A binder for this site on an EthD domain-containing protein from Hypocreales faces two kinds of chemistry: helices bearing nonpolar side chains, which favor burial away from water, and a neighboring strand whose backbone offers hydrogen bonds. The binder here is a nanobody.

Target sequence: MAQVLIVYPSGPSFDLDYYLKKHMPLVSETWTSHGLLSWDVLTFQADAPYQVQATLYWESLEAFEKAAGQEGTAKIFADIPNYTTAQAVILKGKVVGKKSD

Starting nanobody: EVQLVESGGGLVKPGGSLRLSCAASGFTFSKYNMAWFRQAPGKEREFVSAIIFQVATVYADSVKGRFTISRDNAKNSLYLQMNSLRAEDTAVYYCAAIKSLEYLRPIVEDVDYWGQGTLVTVSS

This is the structural model for those sequences.
């Protein structure tokens, strides 16, 4: 299983209501049938270098790369100006350790 | 040998249009993100536009609505249609190939291969 993090730097405006009510449902609609398992969105302290993060939980990094390359994905990226001008960082990772209690 | 060869630059009056092309060879074009950067005299190379994940277009704010990026994987080619050109668009334009993105908007440090550039001059 893999995680893809979309992290938005602080500074530019960010319309969180639009992001949660419009953008993330569009992400689900587009990618759930292509290996997107779930997502969460978090915010950071006001003085942090980043303001918003989406964590996308994927079956694999290969599934993400295939889904991202499909024509339907274009509308996800075209929607970004509706909520921010921040230049997101994309982090692609695998879980290599965890603690279960 | 990897090659990126830009063409289509030239002299144009303000308000005019140009179409840049970039012919790629020596790598699997369809597996790369592709971008245009530009460098004006005395300035740092700056991002213009990209196609990422094969389908998503990204534009610098200064060119949104005026420039259109496209690619043709069958021809191993990248294009930039530039309309409503302004004097501040004067620069050498570089084609860039990027295998792996760290940012949704490509930065110079992401670029694996650069072209030699094509000069665009917007002047009365």

Numbering is sequential along each chain, rather than by an antibody scheme. Every structure and every effect on binding below is a computational prediction, not a measurement.

At the start, the binder's CDR2 loop faces the helices: Phe53 lies against target Phe64, Ala68, Phe77 and the strand's Ile90, with binder Val55 and Ala56 alongside. In CDR3, Glu102 and Leu104 form backbone hydrogen bonds with target Ile90 and Ala88, respectively. Each variant changes the binder and is compared with the baseline, the best design so far.

## Variant 1

Problem: Is changing Val55 to Lys and Arg105 to Ser harmful or helpful to the complex?

Solution: Harmful, the prediction says, so the baseline stays. Val55 rests on target Thr73 and Ala74, and Arg105 on target Gln87, but the variant cannot be placed reliably. Lysine brings charge to a small helical patch, while serine has little of arginine's reach. Either could be responsible.

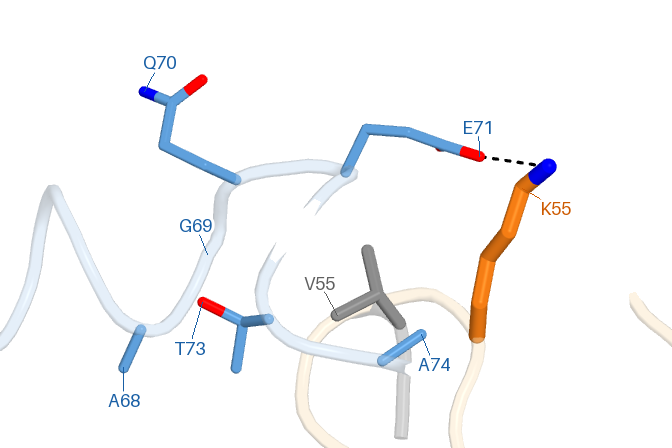
Val55 to Lys near target Gln70, Thr73 and Ala74, with the old side chain gray, the new one orange and target residues blue. Only one of the repeated predictions is pictured each time, with dashes for its possible hydrogen bonds; the text goes by what most predictions agree on, which may be fewer bonds.

## Variant 2

Problem: If the binder carries Ile52 to Leu and Tyr103 to Asn, does binding get stronger?

Solution: No, it is predicted to weaken, and neither change is kept. Ile52 in CDR2 grazes target Phe77, and Tyr103 in CDR3 covers target Val89. The variant's placement is uncertain, but small, polar asparagine seems a poor substitute for a ring over valine. Leucine's different branching may also matter.

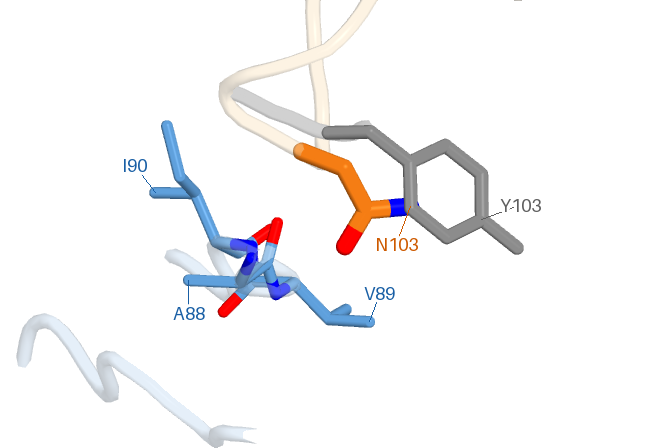
Tyr103 to Asn, overlaid on the baseline's pose, beside target Ala88, Val89 and Ile90.

## Variant 3

Problem: Which label fits Ser100 to Tyr with Tyr103 to Asn: beneficial, detrimental or neutral?

Solution: Detrimental, as computed; the baseline stands. Ser100 only brushes target Lys92, and no dependable complex emerges with tyrosine there. This variant and the previous one both remove the ring over target Val89, making position 103 a suspect, though neither isolates it.

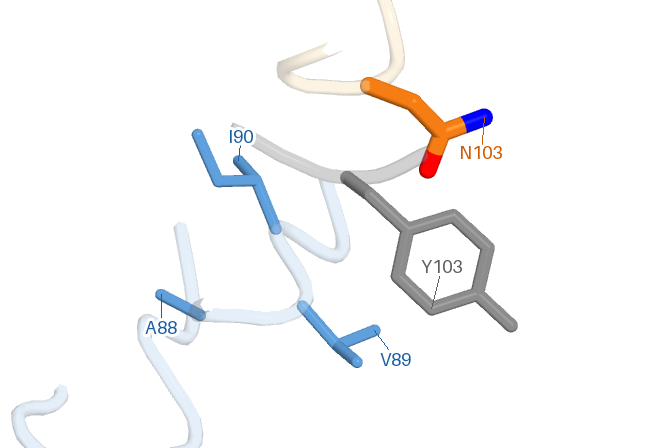
Tyr103 to Asn beside target Ala88, Val89 and Ile90.

## Variant 4

Problem: Would a variant with Phe53 to Arg and Glu102 to His bind more weakly than the baseline, or more strongly?

Solution: More weakly, by prediction, so it is dropped. Its position on the target is unresolved. Arginine puts a charge where Phe53 nestles among target Phe64, Ala68, Phe77 and Ile90, which is plausibly costly. Glu102 bonds through its backbone, as histidine also could, but the two effects cannot be separated.

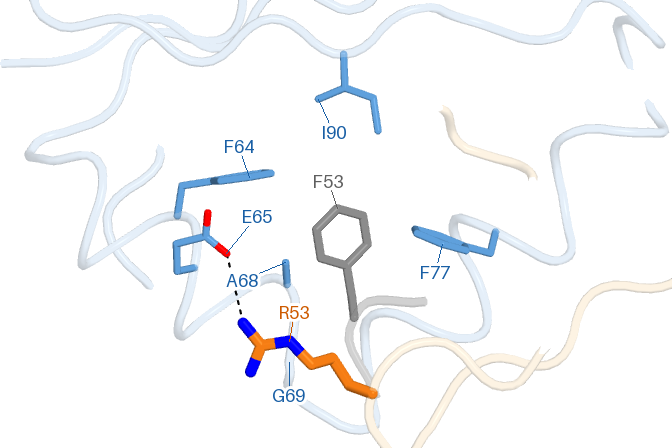
Phe53 to Arg among target Phe64, Ala68, Phe77 and Ile90.

## Variant 5

Problem: Does changing Val55 to His and Tyr103 to Val harm or help the complex?

Solution: It harms the modelled complex, and the baseline remains. No clear binding geometry results. Histidine may be too bulky or polar for valine's place on target Thr73 and Ala74, while valine at 103, although nonpolar, may cover target Val89 less well than tyrosine.

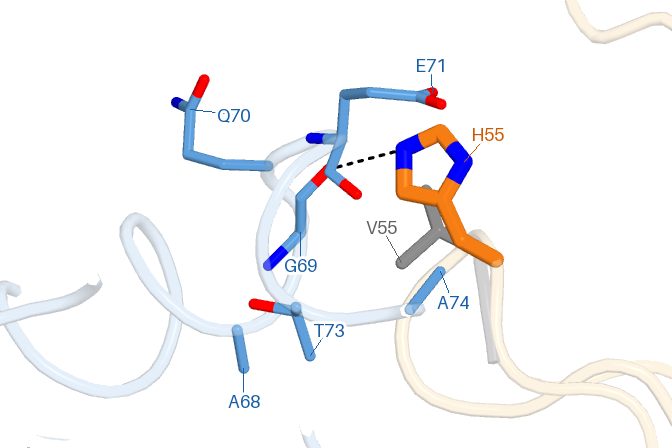
Val55 to His near target Gln70, Thr73 and Ala74.

## Variant 6

Problem: If the binder carries Ile107 to Thr, does it bind more strongly?

Solution: No, predicted binding weakens, so Ile107 stays. This CDR3 residue has no stable contact with the target, yet the variant lacks a reliable placement. The contacts do not explain this; perhaps isoleucine's nonpolar bulk supports the loop's shape.

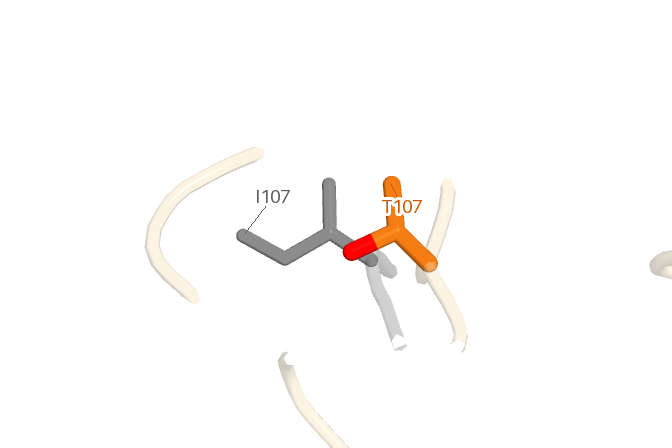
Ile107 to Thr, with no target residue close enough to draw.

## Variant 7

Problem: Is Asn33 to Asp best labelled beneficial, detrimental or neutral?

Solution: Beneficial in the prediction, and Asp33 enters the baseline. Neither residue at this CDR1 position touches the target consistently, so contacts offer no explanation. The change adds negative charge at nearly constant size and may act indirectly on the neighboring loops.

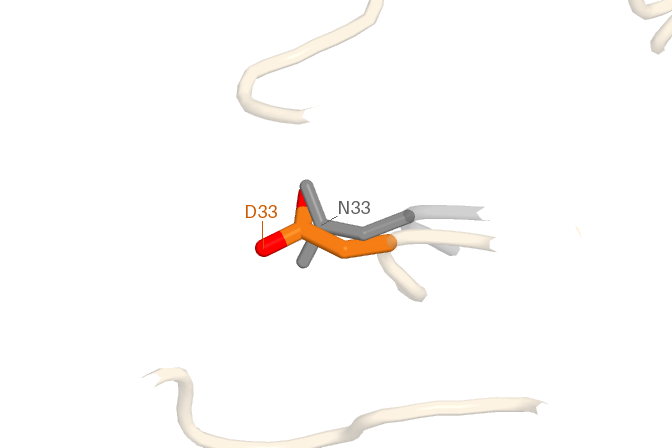
Asn33 to Asp, with no target residue near enough to show.

## Variant 8

Problem: Would Val55 to Gln with Tyr103 to Val give weaker or stronger binding than the baseline?

Solution: Far weaker, as computed, and both are discarded. In this baseline Val55 meets target Gln70 and Thr73, while Tyr103 still covers target Val89; the variant's contacts are uncertain. Again, a larger polar residue at 55 accompanies loss of the ring at 103, so the cause remains ambiguous.

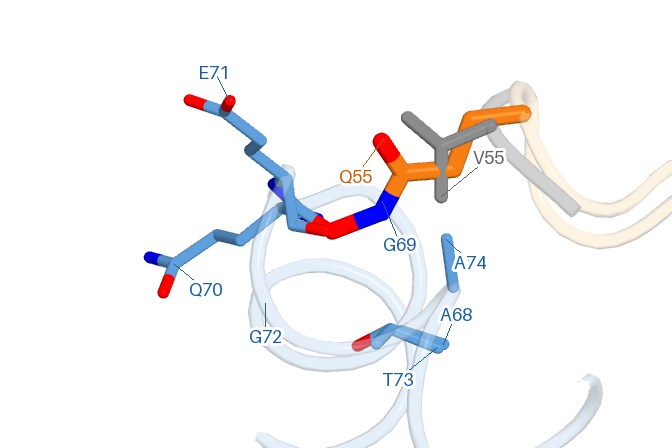
Val55 to Gln near target Gly69, Gln70, Thr73 and Ala74.

## Variant 9

Problem: Are Tyr103 to Ile and Leu104 to Met together harmful or helpful?

Solution: Very harmful, by prediction; neither is retained. Leu104 fits against target Phe77, Ala88 and Ile90 while pairing with Ala88's backbone, and Tyr103 lies on target Val89. Both replacements are hydrophobic, yet no convincing complex appears, suggesting that shape matters along this stretch.

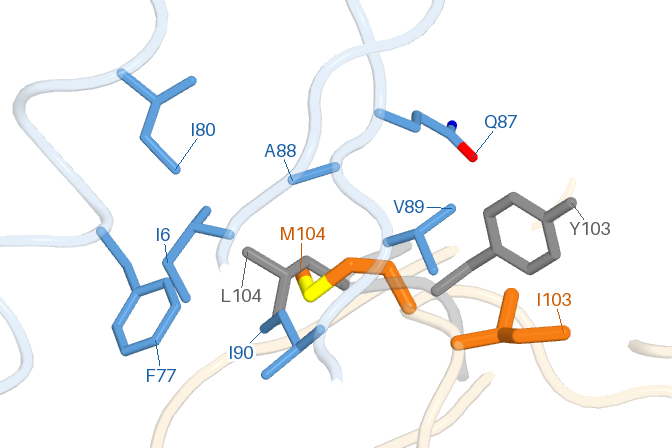
Tyr103 to Ile and Leu104 to Met near target Phe77, Ile80, Ala88, Val89 and Ile90.

## Variant 10

Problem: With Tyr103 to Ile and Arg105 to Leu, does binding get stronger?

Solution: No, it is expected to weaken greatly, and the baseline holds. The original residues contact target Val89 and Gln87, respectively; their replacements cannot be located with confidence. Leucine may suit a polar glutamine less well than arginine does, although losing Tyr103 could be enough.

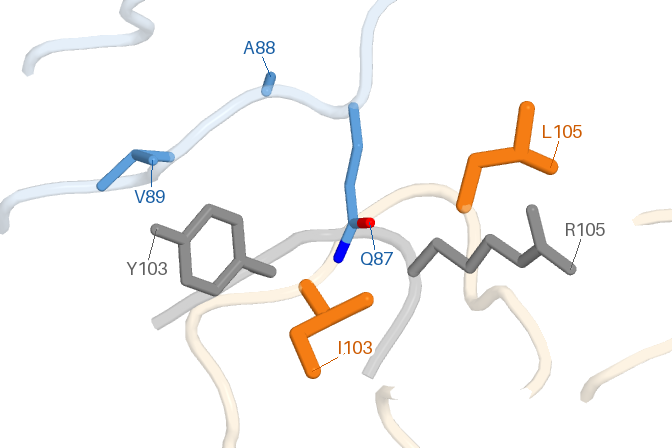
Tyr103 to Ile and Arg105 to Leu beside target Gln87, Ala88 and Val89.

## Variant 11

Problem: Which label suits Ala56 to Phe with Arg105 to Ser: beneficial, detrimental or neutral?

Solution: Strongly detrimental in the calculation, so both are dropped. The variant has no trustworthy placement. Ala56 already reaches target Phe77 with just a methyl group, so a ring may crowd that spot. Serine may also forfeit arginine's contact with target Gln87.

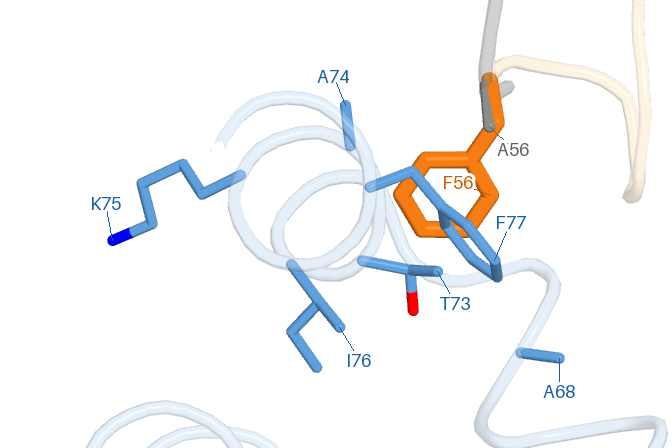
Ala56 to Phe, overlaid on the baseline's pose, near target Thr73, Ala74 and Phe77.

## Variant 12

Problem: Would a variant with Val58 to Ile and Glu102 to Lys bind more weakly or more strongly?

Solution: More strongly, as predicted, and it becomes the baseline. Val58 in CDR2 has no steady partner, whereas the larger isoleucine just reaches target Phe77. Lys102 keeps the backbone hydrogen bond to target Ile90 despite the reversed charge. Target Gln87 also gains packing from Tyr103 and a backbone hydrogen bond with Arg105. CDR3 seems better seated, though neither change can be credited alone.

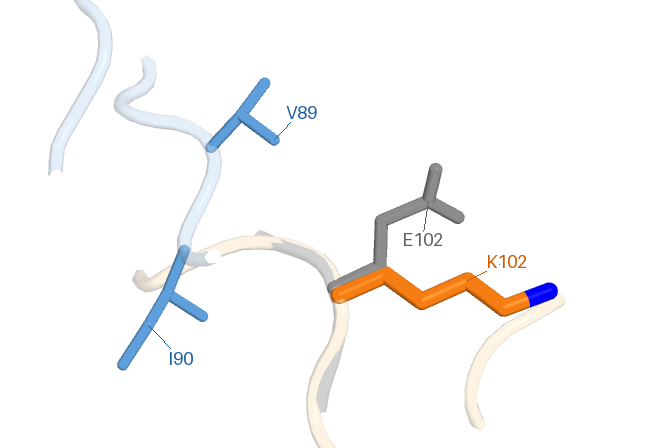
Glu102 to Lys beside target Val89 and Ile90.

## Variant 13

Problem: Is changing Leu101 to Gln and Ile107 to Arg harmful or helpful?

Solution: Very harmful to predicted binding; the baseline is unchanged. Gln101 trades leucine's light touch on target Ile90 for a hydrogen bond to target Lys92, and Arg107 loses isoleucine's faint contact with target Gln87. The recently gained contacts of Tyr103 and Arg105 with target Gln87 disappear, as does Leu104's packing on target Ala88. The new hydrogen bond apparently cannot offset a loosened loop.

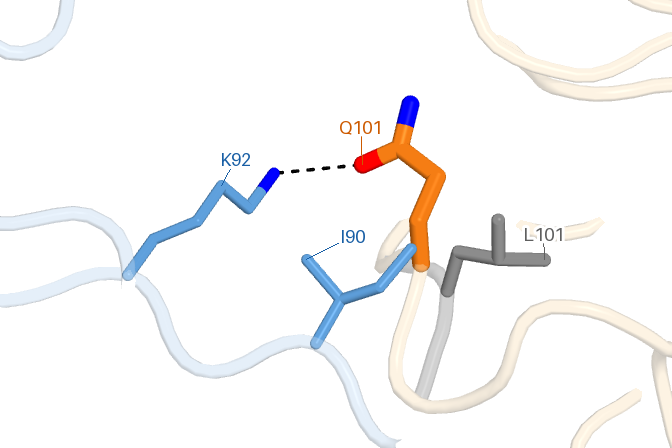
Leu101 to Gln beside target Ile90 and Lys92.

## Variant 14

Problem: If the binder carries Ile52 to Val and Gln54 to Asn, does binding get stronger?

Solution: Yes, predicted binding strengthens, and both join the baseline. Val52 rests on target Phe77 as Ile52 does in the preceding baseline, and position 54 has no consistent contact before or after. These contacts leave the gain unexplained, though trimming each side chain by a carbon may let CDR2 settle more comfortably.

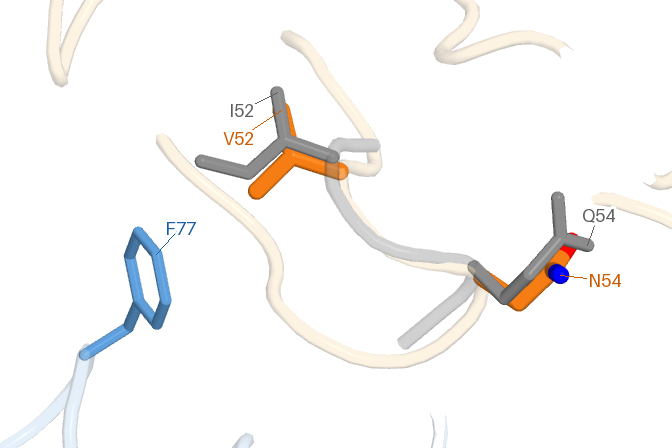
Ile52 to Val and Gln54 to Asn, shown with target Phe77.

## Variant 15

Problem: Is Ile58 to Val with Leu101 to Phe beneficial, detrimental or neutral?

Solution: Strongly detrimental, as modelled, so neither is adopted. By now Ile58 sits against target Phe77 and Leu101 against target Ile90, and both replacements only skim those partners. Val55 also loses its packing on target Gly69, and Tyr103 on target Gln87. Valine may be too short, phenylalanine poorly shaped, or both.

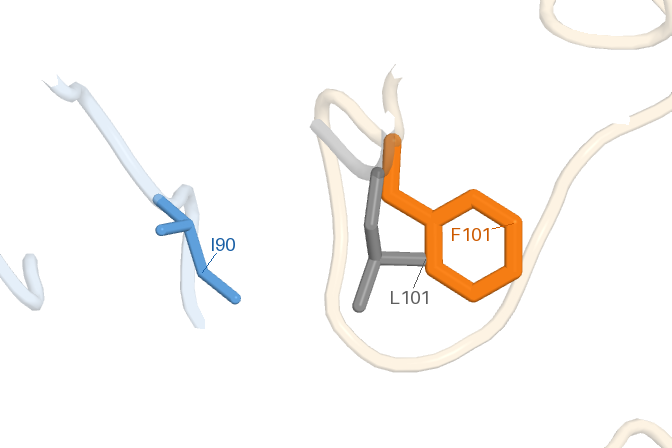
Leu101 to Phe beside target Ile90.

## Variant 16

Problem: Would the Phe53 to Tyr variant bind more weakly than the baseline, or more strongly?

Solution: Probably neither; the predictions are roughly equal, and Phe53 stays. Tyrosine preserves the packing on target Phe64, Ala68 and Phe77 and adds a hydrogen bond to target Lys92. That bond may only repay the cost of removing water from the polar groups.

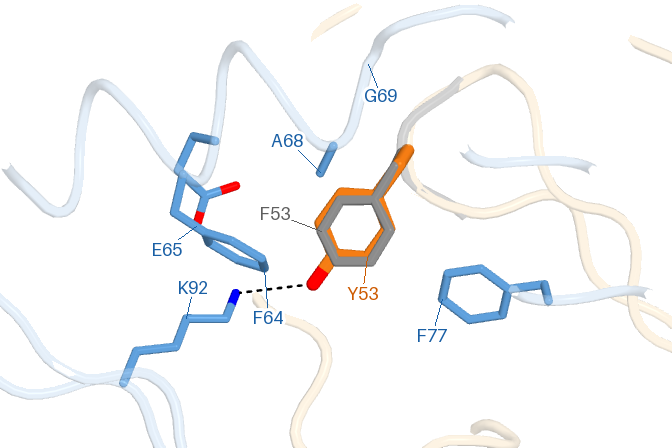
Phe53 to Tyr among target Phe64, Ala68, Phe77 and Lys92.

## What the predictions favor

The best design comes from variant 14 and carries Asn33 to Asp, Ile52 to Val, Gln54 to Asn, Val58 to Ile and Glu102 to Lys. It is predicted to bind far better than the start, with a confidently modelled interface.

Best design: EVQLVESGGGLVKPGGSLRLSCAASGFTFSKYDMAWFRQAPGKEREFVSAIVFNVATIYADSVKGRFTISRDNAKNSLYLQMNSLRAEDTAVYYCAAIKSLKYLRPIVEDVDYWGQGTLVTVSS

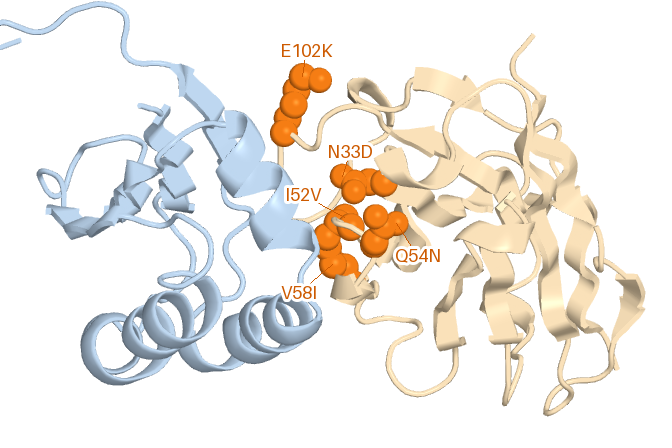
The whole final complex, with the target pale blue, the binder pale orange and side chains that differ from the start as orange spheres.

The predictions favor closely fitted nonpolar side chains around target Phe77, supplied by binder Val52, Phe53, Ala56, Ile58 and Leu104. An aromatic ring suits position 53, with Phe and Tyr about equal, and compact Val55 suits target Gly69, Gln70 and Thr73.

Along the strand and adjoining loop, they favor backbone pairing of binder Lys102 with target Ile90 and Leu104 with target Ala88. Around this, Leu101 covers target Ile90, aromatic Tyr103 spans target Gln87 and Val89, and long, polar Arg105 hydrogen-bonds to target Gln87 and Thr85's backbone. Binder Asp33 and Ile107 are preferred despite little or no direct contact.

The predictions disfavor threonine at binder position 107. Less certainly, because these changes come in pairs, they argue against charge at 53, larger polar residues at 55, bulk at 56, and replacing Leu101, Tyr103, Leu104 or Arg105. Overall, they favor preserving snug packing and backbone pairing over adding a hydrogen bond to target Lys92.